# Fitting a nanobody to a flavin reductase family protein

The surface this nanobody comes to cover is a patch of beta strands and neighbouring loops on a flavin reductase family protein from Emcibacteraceae.

Target sequence: MMEKALAGAMRRYASSVSVVSCRDRDGNCYAVTATAVSSVSFDPPSMLVCLNRKTALADVLVKVEEFAINFLNSNQVAVSNDCAGGRKAGERVEAENWNMEGDGTPTLKGAQAVILCRRTENHTYGSHEIFIGDVVDVEIEEKVDPLIYLNGQYGTFSPFPAAE

Starting nanobody (VHH): QVKLEESGGGLVQAGGSLRLSCAASERTLRTRSFAWFRQAPGAEREFVAVIKRIGDKTYYADSVKGRFTISRDNAKVTVYLQMNNLKREDTAVYFCAVLKPGGSGFSEESFAYWGQGTQVTVSS

Computed backbone of the complex, before any changes:
């Protein structure tokens, strides 16, 4: 009963779509679609993500220090679907869409923004792990055109017309 | 603790080329954004170029765009500054540095762990 009520409330909460990415010590890459992403502080610059503990990425990120938060562009629905379960976990990060060469954290090509973080804390609560990371680096796409998720649907942002 | 060491400076004729090297540890090279700054006699240290950790994206001061190229070579554990078509105005001590955690922008205050510097002198 309460779970259904909360789900109903959350369907009214518009979110920017992100993909969280990391690399394990063996060089394997992981990515998962997430909307439970927030800034925490600017002193120091820091981010928060909540990930389901069943995801491979959550298991990896408790062990490794670096992850990226990739804000999706409105034309990246396929990446969002792939990383939400539409593709097997080991096949999500690939050279067409990702900067993945070398041994660094994979980052999404064409993203609205990429925020590279060093994990400083993680906390288990219920089915989820909460990760806090200090911002190491940021890249921003010049044109603002984010992928939005609302009421189970993808969409774009359309601002109100300017007053005349 | 981060240790950076510049090399490759020297005397070169205007129009010539020079390549500077910034040596670092393998871990620092893999994990940090790197910049080159320069300081002419009597001047403040000014930004030249940066190579970002994310995607090895590069940014340049307007005065060097098209002439200088910053690069990262993980195999040689080195960051390079290739300087072409050198001008007398490029005469300076060149320093490499790394971006501080949470640092932003291209101002001197965003960077740390400065090397000792290497002198570049461009003659006519």
């Amino acid at each position: 009963m309460m779970e259904k009520a909360l789900a109903g409330a959350m369907r009214r909460y518009a979110s920017s779509v992100s993909v969280v990415s990391c690399r394990d010590r063996d060089g394997n890459c992981y990515a998962v679609t997430a909307t439970a992403v927030s800034s925490v502080s600017f002193d120091p610059p820091s981010m928060l993500v909540c990930l389901n503990r069943k995801t491979a990425l959550a298991d990896v990120l408790v062990k490794v220090e670096e992850f990226a938060i990739n804000f999706l562009n409105s034309n990246q629905v396929a990446v969002s679907n792939d990383c939400a379960g539409g593709r097997k976990a080991g096949e999500r990060v690939e050279a067409e869409n990702w900067n993945m060469e070398g041994d660094g954290t994979p980052t999404l090509k064409g993203a609205q923004a990429v925020i590279l973080c060093r994990r400083t804390e993680n906390h288990t609560y219920g089915s989820h792990e909460i990760f806090i990371g200090d911002v190491v680096d940021v890249e921003i796409e010049e044109k603002v055109d984010p992928l939005i998720y609302l009421n189970g649907q993808y969409g774009t942002f359309s601002p109100f017309p300017a007053a005349e | 603790q981060v240790k950076l060491e510049e090399s490759g400076g020297g005397l070169v004729q205007a129009g010539g080329s020079l390549r500077l090297s910034c040596a670092a540890s393998e871990r620092t090279l893999r994990t940090r954004s790197f910049a080159w700054f320069r300081q002419a006699p009597g001047a403040e240290r000014e930004f030249v170029a940066v190579i970002k950790r994310i995607g090895d994206k590069t940014y340049y001061a307007d005065s060097v765009k098209g002439r200088f190229t910053i690069s990262r070579d993980n195999a040689k554990v080195t960051v390079y500054l290739q300087m072409n078509n050198l001008k007398r105005e490029d005469t300076a001590v060149y320093f490499c540095a790394v971006l501080k955690p949470g640092g932003s922008g291209f101002s001197e205050e965003s960077f740390a762990y400065w090397g000792q510097g290497t002198q570049v002198t461009v003659s006519s």

The target's strands contribute hydrophobic V114, L116, V135, V136, V138 and I140, acidic E66, D137 and E139, and basic R118. Its loops add P45, E65, N99 and T107. Numbering is sequential along each chain, with no antibody scheme applied.

All structures and binding changes here are computed, and none is measured at the bench. Each step mutates the nanobody's binding loops (CDR1, CDR2 or CDR3) and is compared with the parent sequence, the best design so far.

## Step 1: T31->W/S107->G

What follows from a bulky tryptophan in CDR1 and a flexible glycine in CDR3?

Result: Predicted binding is about the same, so the parent stays. Neither the starting design nor this variant docks reliably, which leaves no contacts to compare.

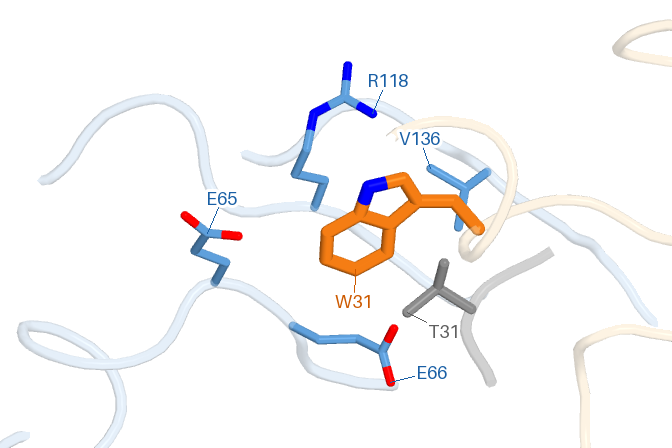
T31->W, with the old side chain gray, the new one orange, and target E65, E66, R118 and V136 blue. Dashes in these pictures mark polar contacts in a single prediction; only those that persist from model to model count as bonds in the text.

## Step 2: R53->H/Y59->H

How does CDR2 fare with two histidines?

Result: The pair is predicted to weaken binding and is dropped. Histidine is shorter than either original residue and mostly uncharged, but without a trustworthy placement the cause remains open.

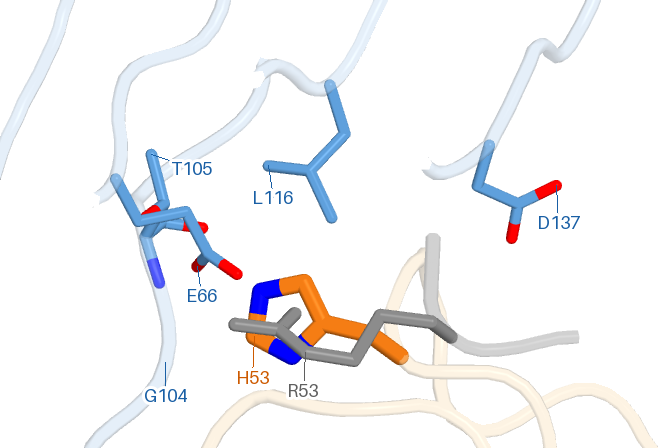
R53->H with target E66, L116 and D137.

## Step 3: K57->Y/G102->Q

What if a CDR2 lysine turns aromatic and a CDR3 glycine gains a polar side chain?

Result: Weaker binding is predicted, and the parent stands. Losing a positive charge might matter against an acidic patch, though the docking is too uncertain to tell.

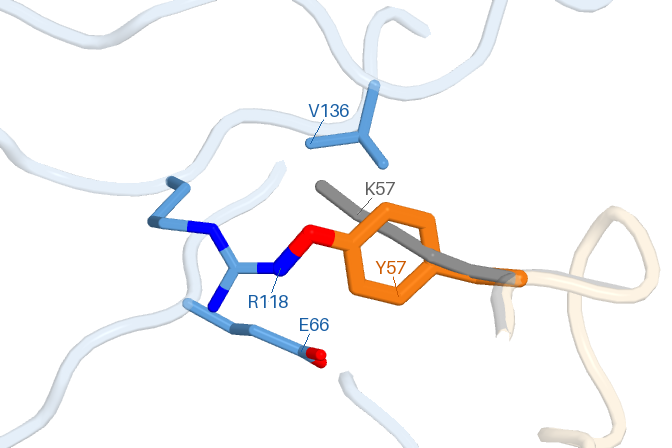
K57->Y with target E66, R118 and V136, the old binder laid onto the new pose.

## Step 4: S33->G/L99->F

Does trimming a CDR1 serine while enlarging a CDR3 leucine help or hurt?

Result: These mutations are predicted to weaken binding and are discarded. The nanobody still has no settled position, so contacts offer no explanation.

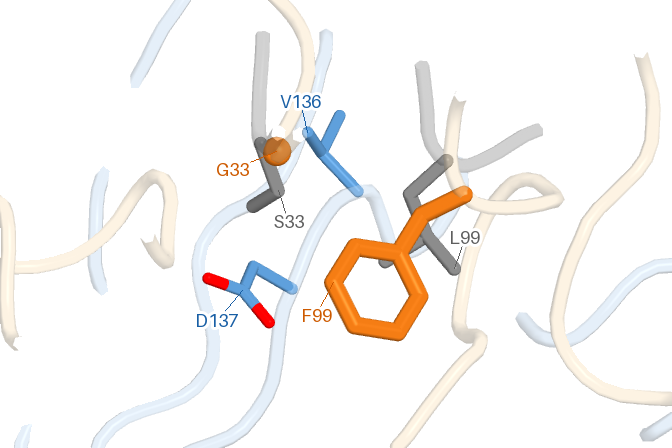
S33->G/L99->F with target V136 and D137.

## Step 5: F34->M/G102->A

What comes of a pliable methionine in CDR1 and an added methyl group in CDR3?

Result: Binding is predicted to stay essentially level, and the parent is retained. Where either design sits remains unclear.

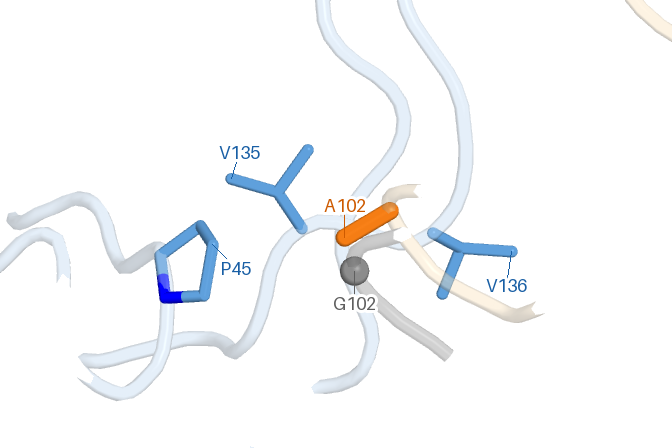
G102->A with target P45, V135 and V136.

## Step 6: K52->R/R53->L/K57->H

What happens when three basic CDR2 residues change together?

Result: The trio is predicted to weaken binding and is set aside. The loop loses about two positive charges, a possible cause that the unreliable docking cannot confirm.

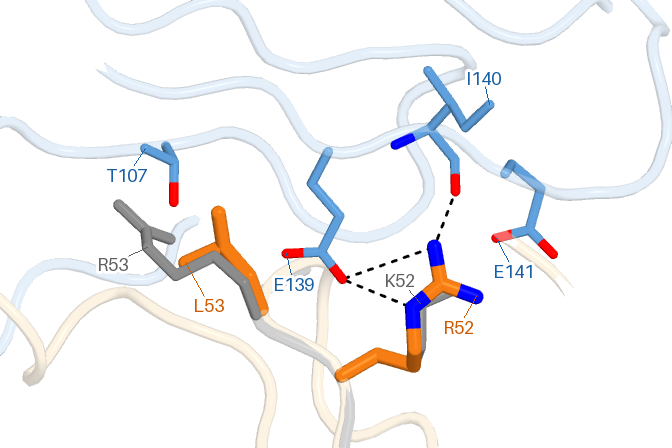
K52->R/R53->L with target T107, E139, I140 and E141, the old binder laid onto the new pose.

## Step 7: R30->E/I54->L/Y59->R

How does a CDR1 charge reversal combine with a new leucine and arginine in CDR2?

Result: Predicted binding weakens, so the starting design remains the parent. With no dependable interface, the loss cannot be traced to any one mutation.

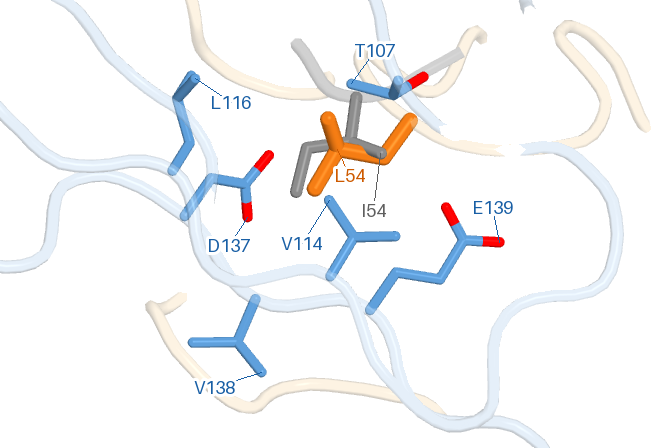
I54->L with target T107, V114, L116 and D137 to E139.

## Step 8: T31->W/G55->A

What if the CDR1 tryptophan comes with alanine in place of a CDR2 glycine?

Result: This combination is predicted to strengthen binding and becomes the parent sequence. The nanobody now takes a definite position, with W31 grazing target E65, E66, R118 and V136, and A55 resting against target N99.

Alanine may steady CDR2 by restricting its backbone. The same tryptophan brings no gain alongside S107->G in step 1, which suggests a role for A55, but neither mutation is tested alone.

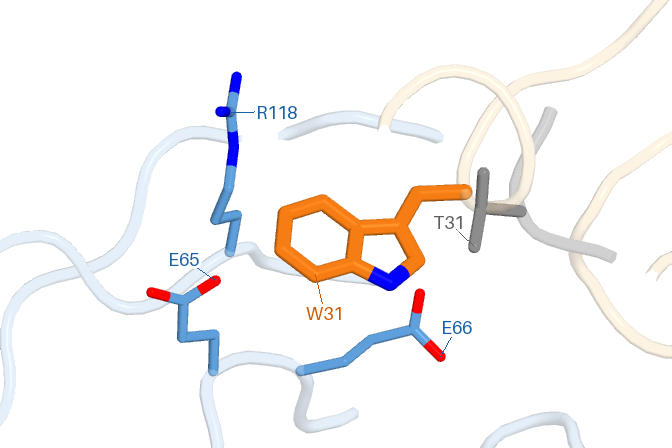
T31->W with target E65, E66 and R118.

## Step 9: R53->A/I54->L/A55->L

How does CDR2 respond to a nonpolar run of alanine, leucine and leucine?

Result: Binding is predicted to weaken sharply, and the variant, which no longer docks reliably, is rejected.

In the parent, R53 forms a salt bridge with target E66 and lies against target L116. I54 nestles among target T107, V114, L116 and D137 to E139, and both binder residues make backbone hydrogen bonds to target D137. Alanine cannot keep the salt bridge, and the leucines may fit poorly in the I54 site or beside target N99.

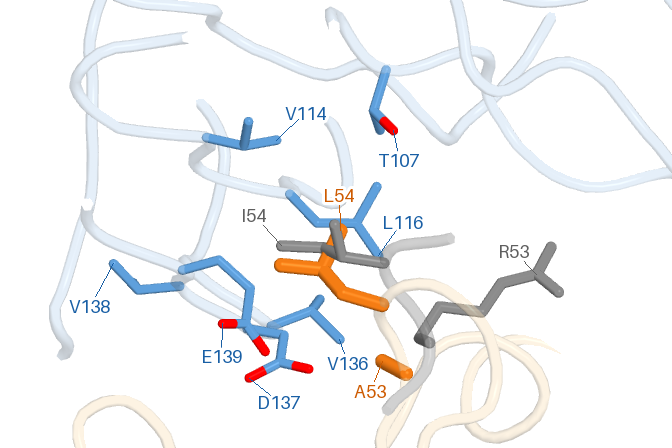
R53->A/I54->L with target T107, V114, L116 and V136 to E139.

## Step 10: K52->I/K57->R

What if one CDR2 lysine becomes hydrophobic while the other stays basic as arginine?

Result: Far weaker binding is predicted, the placement turns uncertain, and the parent stays.

The parent's K52 forms salt bridges with target D137 and E139 and hydrogen bonds to the backbone of target V138. K57 also pairs with target E139. Arginine could preserve that pairing, whereas isoleucine can make none of K52's polar side-chain contacts, so K52->I is the likelier, though unproven, cause.

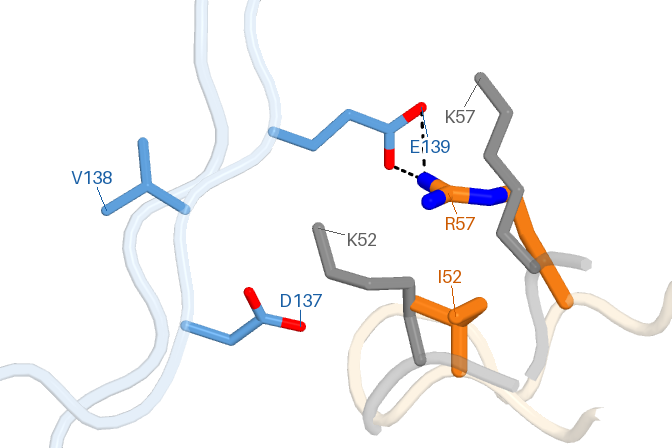
K52->I/K57->R with target D137, V138 and E139.

## Step 11: R32->Y/S104->I

What do a tyrosine in CDR1 and an isoleucine in CDR3 bring?

Result: Together they are predicted to strengthen binding, and both are carried forward. R32 has no lasting partner, whereas Y32 lies against target V136, a hydrophobic surface that plausibly suits a ring. Binder position 104 makes no consistent contact before or after. The gain comes despite S33 losing its hydrogen bond to target D137.

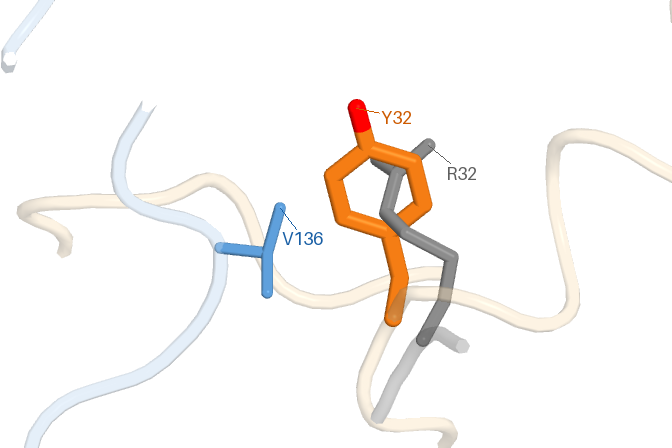
R32->Y with target V136.

## Step 12: W31->Y/R53->Y

How does tyrosine serve in place of both the CDR1 tryptophan and the CDR2 arginine?

Result: The swap is predicted to weaken binding greatly and is not kept. In the parent, W31 covers target E65, E66 and R118, while R53 pairs with target E66. A smaller ring and a missing charge may undermine the same corner, although the variant cannot be placed with confidence.

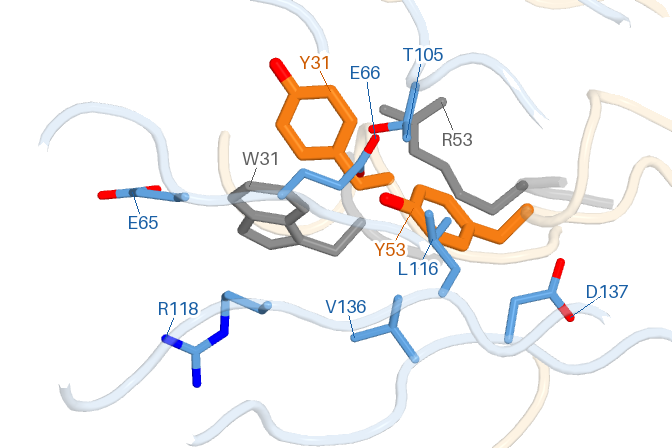
W31->Y/R53->Y with target E65, E66, L116 and R118, the variant laid onto the earlier design's pose.

## Step 13: Y32->L/R53->G

What about leucine for the CDR1 tyrosine and glycine for the CDR2 arginine?

Result: Predicted binding falls steeply, the defined pose disappears, and the parent stands. Leucine might still cover target V136, but glycine has no side chain to reach target E66 or L116 and may loosen the loop.

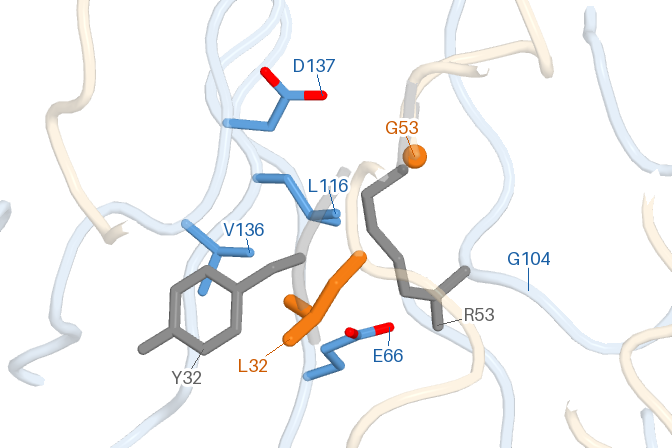
Y32->L/R53->G with target E66, L116, V136 and D137.

## Step 14: K52->Y/R53->N

How do neutral hydrogen-bonding residues compare with two adjacent positive charges in CDR2?

Result: They are predicted to weaken binding severely and are dropped. No clear docking survives, probably because neither residue can reproduce the parent's salt bridges to target E66, D137 and E139.

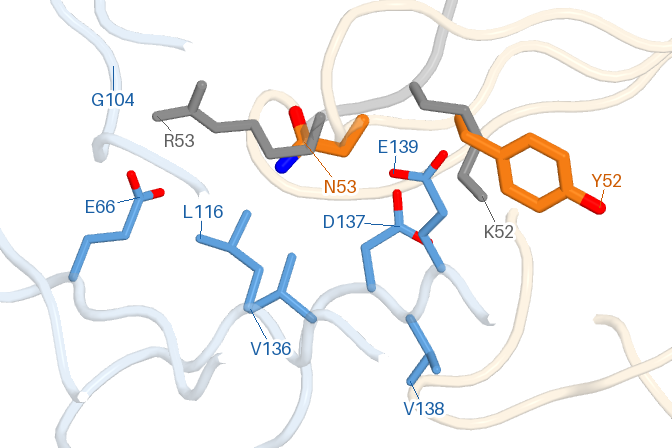
K52->Y/R53->N with target E66, L116 and V136 to E139.

## Step 15: D56->N/S110->D

What happens when CDR2 loses a negative charge and CDR3 gains one?

Result: Stronger binding is predicted, and this becomes the parent sequence. Neither position consistently touches the target before or after, so contacts do not explain the gain. Removing D56 may ease repulsion between CDR2 and the acidic patch.

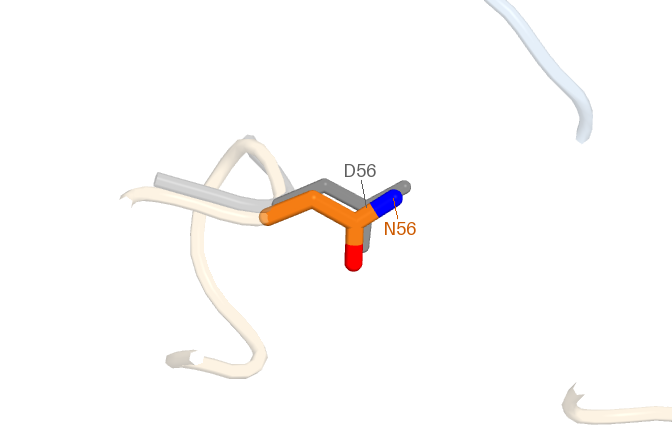
D56->N, with no target residue close enough to draw.

## Step 16: F34->M/G103->R/S107->G

How do the CDR1 methionine and CDR3 glycine from earlier steps fare alongside a CDR3 arginine?

Result: The set is predicted to strengthen binding, and all three join the parent sequence. None of these positions holds a contact with the target, before or after. Elsewhere, binder I104 now meets target V138 and I140, and binder R53 reaches target V136. This suggests an indirect effect on loop shape, with no single mutation shown to be responsible.

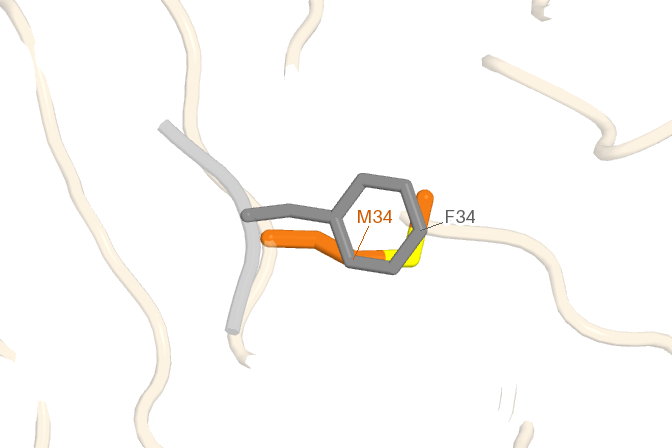
F34->M, with no target residue near enough to show.

## Step 17: P101->S/G102->I

What if a proline and glycine in CDR3 give way to serine and isoleucine?

Result: The change is predicted to weaken binding, so the parent stays. P101 brushes target P45, V135 and V136, contacts that S101 gives up. G102 only skims target V135, V136 and V138, whereas I102 presses against target F42, P45 and V138.

However, binder R53 parts from target V136, and binder I104 from target V138. The S33 hydrogen bond to target D137, present again in the parent, also goes. The proline and glycine may support a loop shape worth more than the new packing.

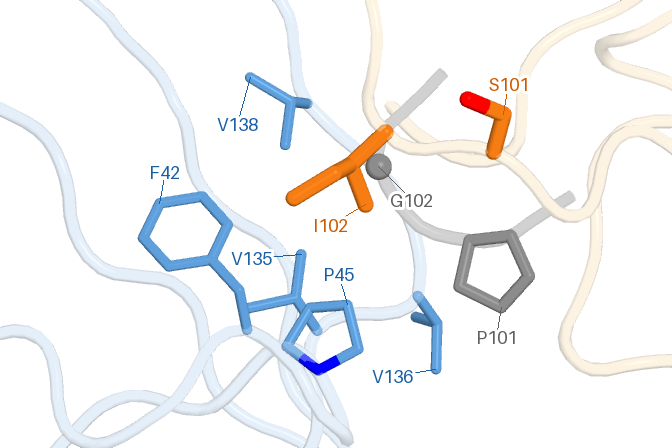
P101->S/G102->I with target F42, P45, V135, V136 and V138.

## What this target wants from a binder

The best design comes from step 16 and is predicted to bind far more strongly than the start. It carries T31->W/R32->Y/F34->M/G55->A/D56->N/G103->R/S104->I/S107->G/S110->D.

Final sequence: QVKLEESGGGLVQAGGSLRLSCAASERTLRWYSMAWFRQAPGAEREFVAVIKRIANKTYYADSVKGRFTISRDNAKVTVYLQMNNLKREDTAVYFCAVLKPGRIGFGEEDFAYWGQGTQVTVSS

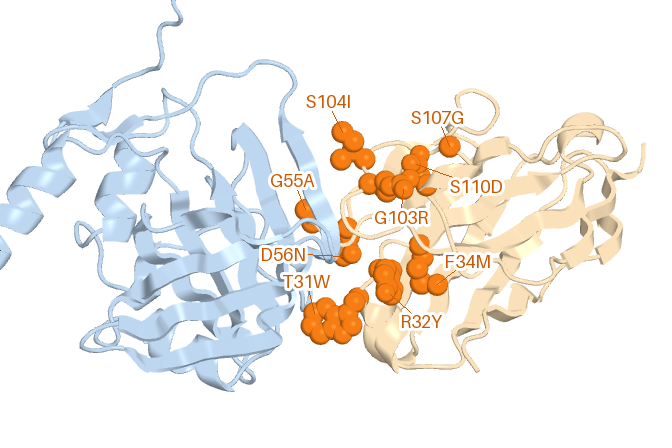
The final complex, with the target pale blue, the binder pale orange, and side chains that differ from the start as orange spheres.

The predictions favor a positively charged CDR2 around a hydrophobic anchor. Binder K52, R53 and K57 supply the salt bridges to target E66, D137 and E139, while branched I54 sits against target V114, L116 and V138. Binder Y59 hydrogen bonds to target E139, and small A55 fits beside target N99.

Around this core, they favor a large aromatic at binder position 31 over target E65, E66 and R118, and hydrophobic I104 against target V138 and I140. Basic R30 pairs with target E65, and small, polar S33 hydrogen bonds to target D137.

The predictions argue against removing CDR2's positive charges, reshaping I54 even to leucine, or replacing P101 and G102 together to gain packing at the expense of existing contacts. Because every step combines mutations, these preferences for individual positions remain inferences.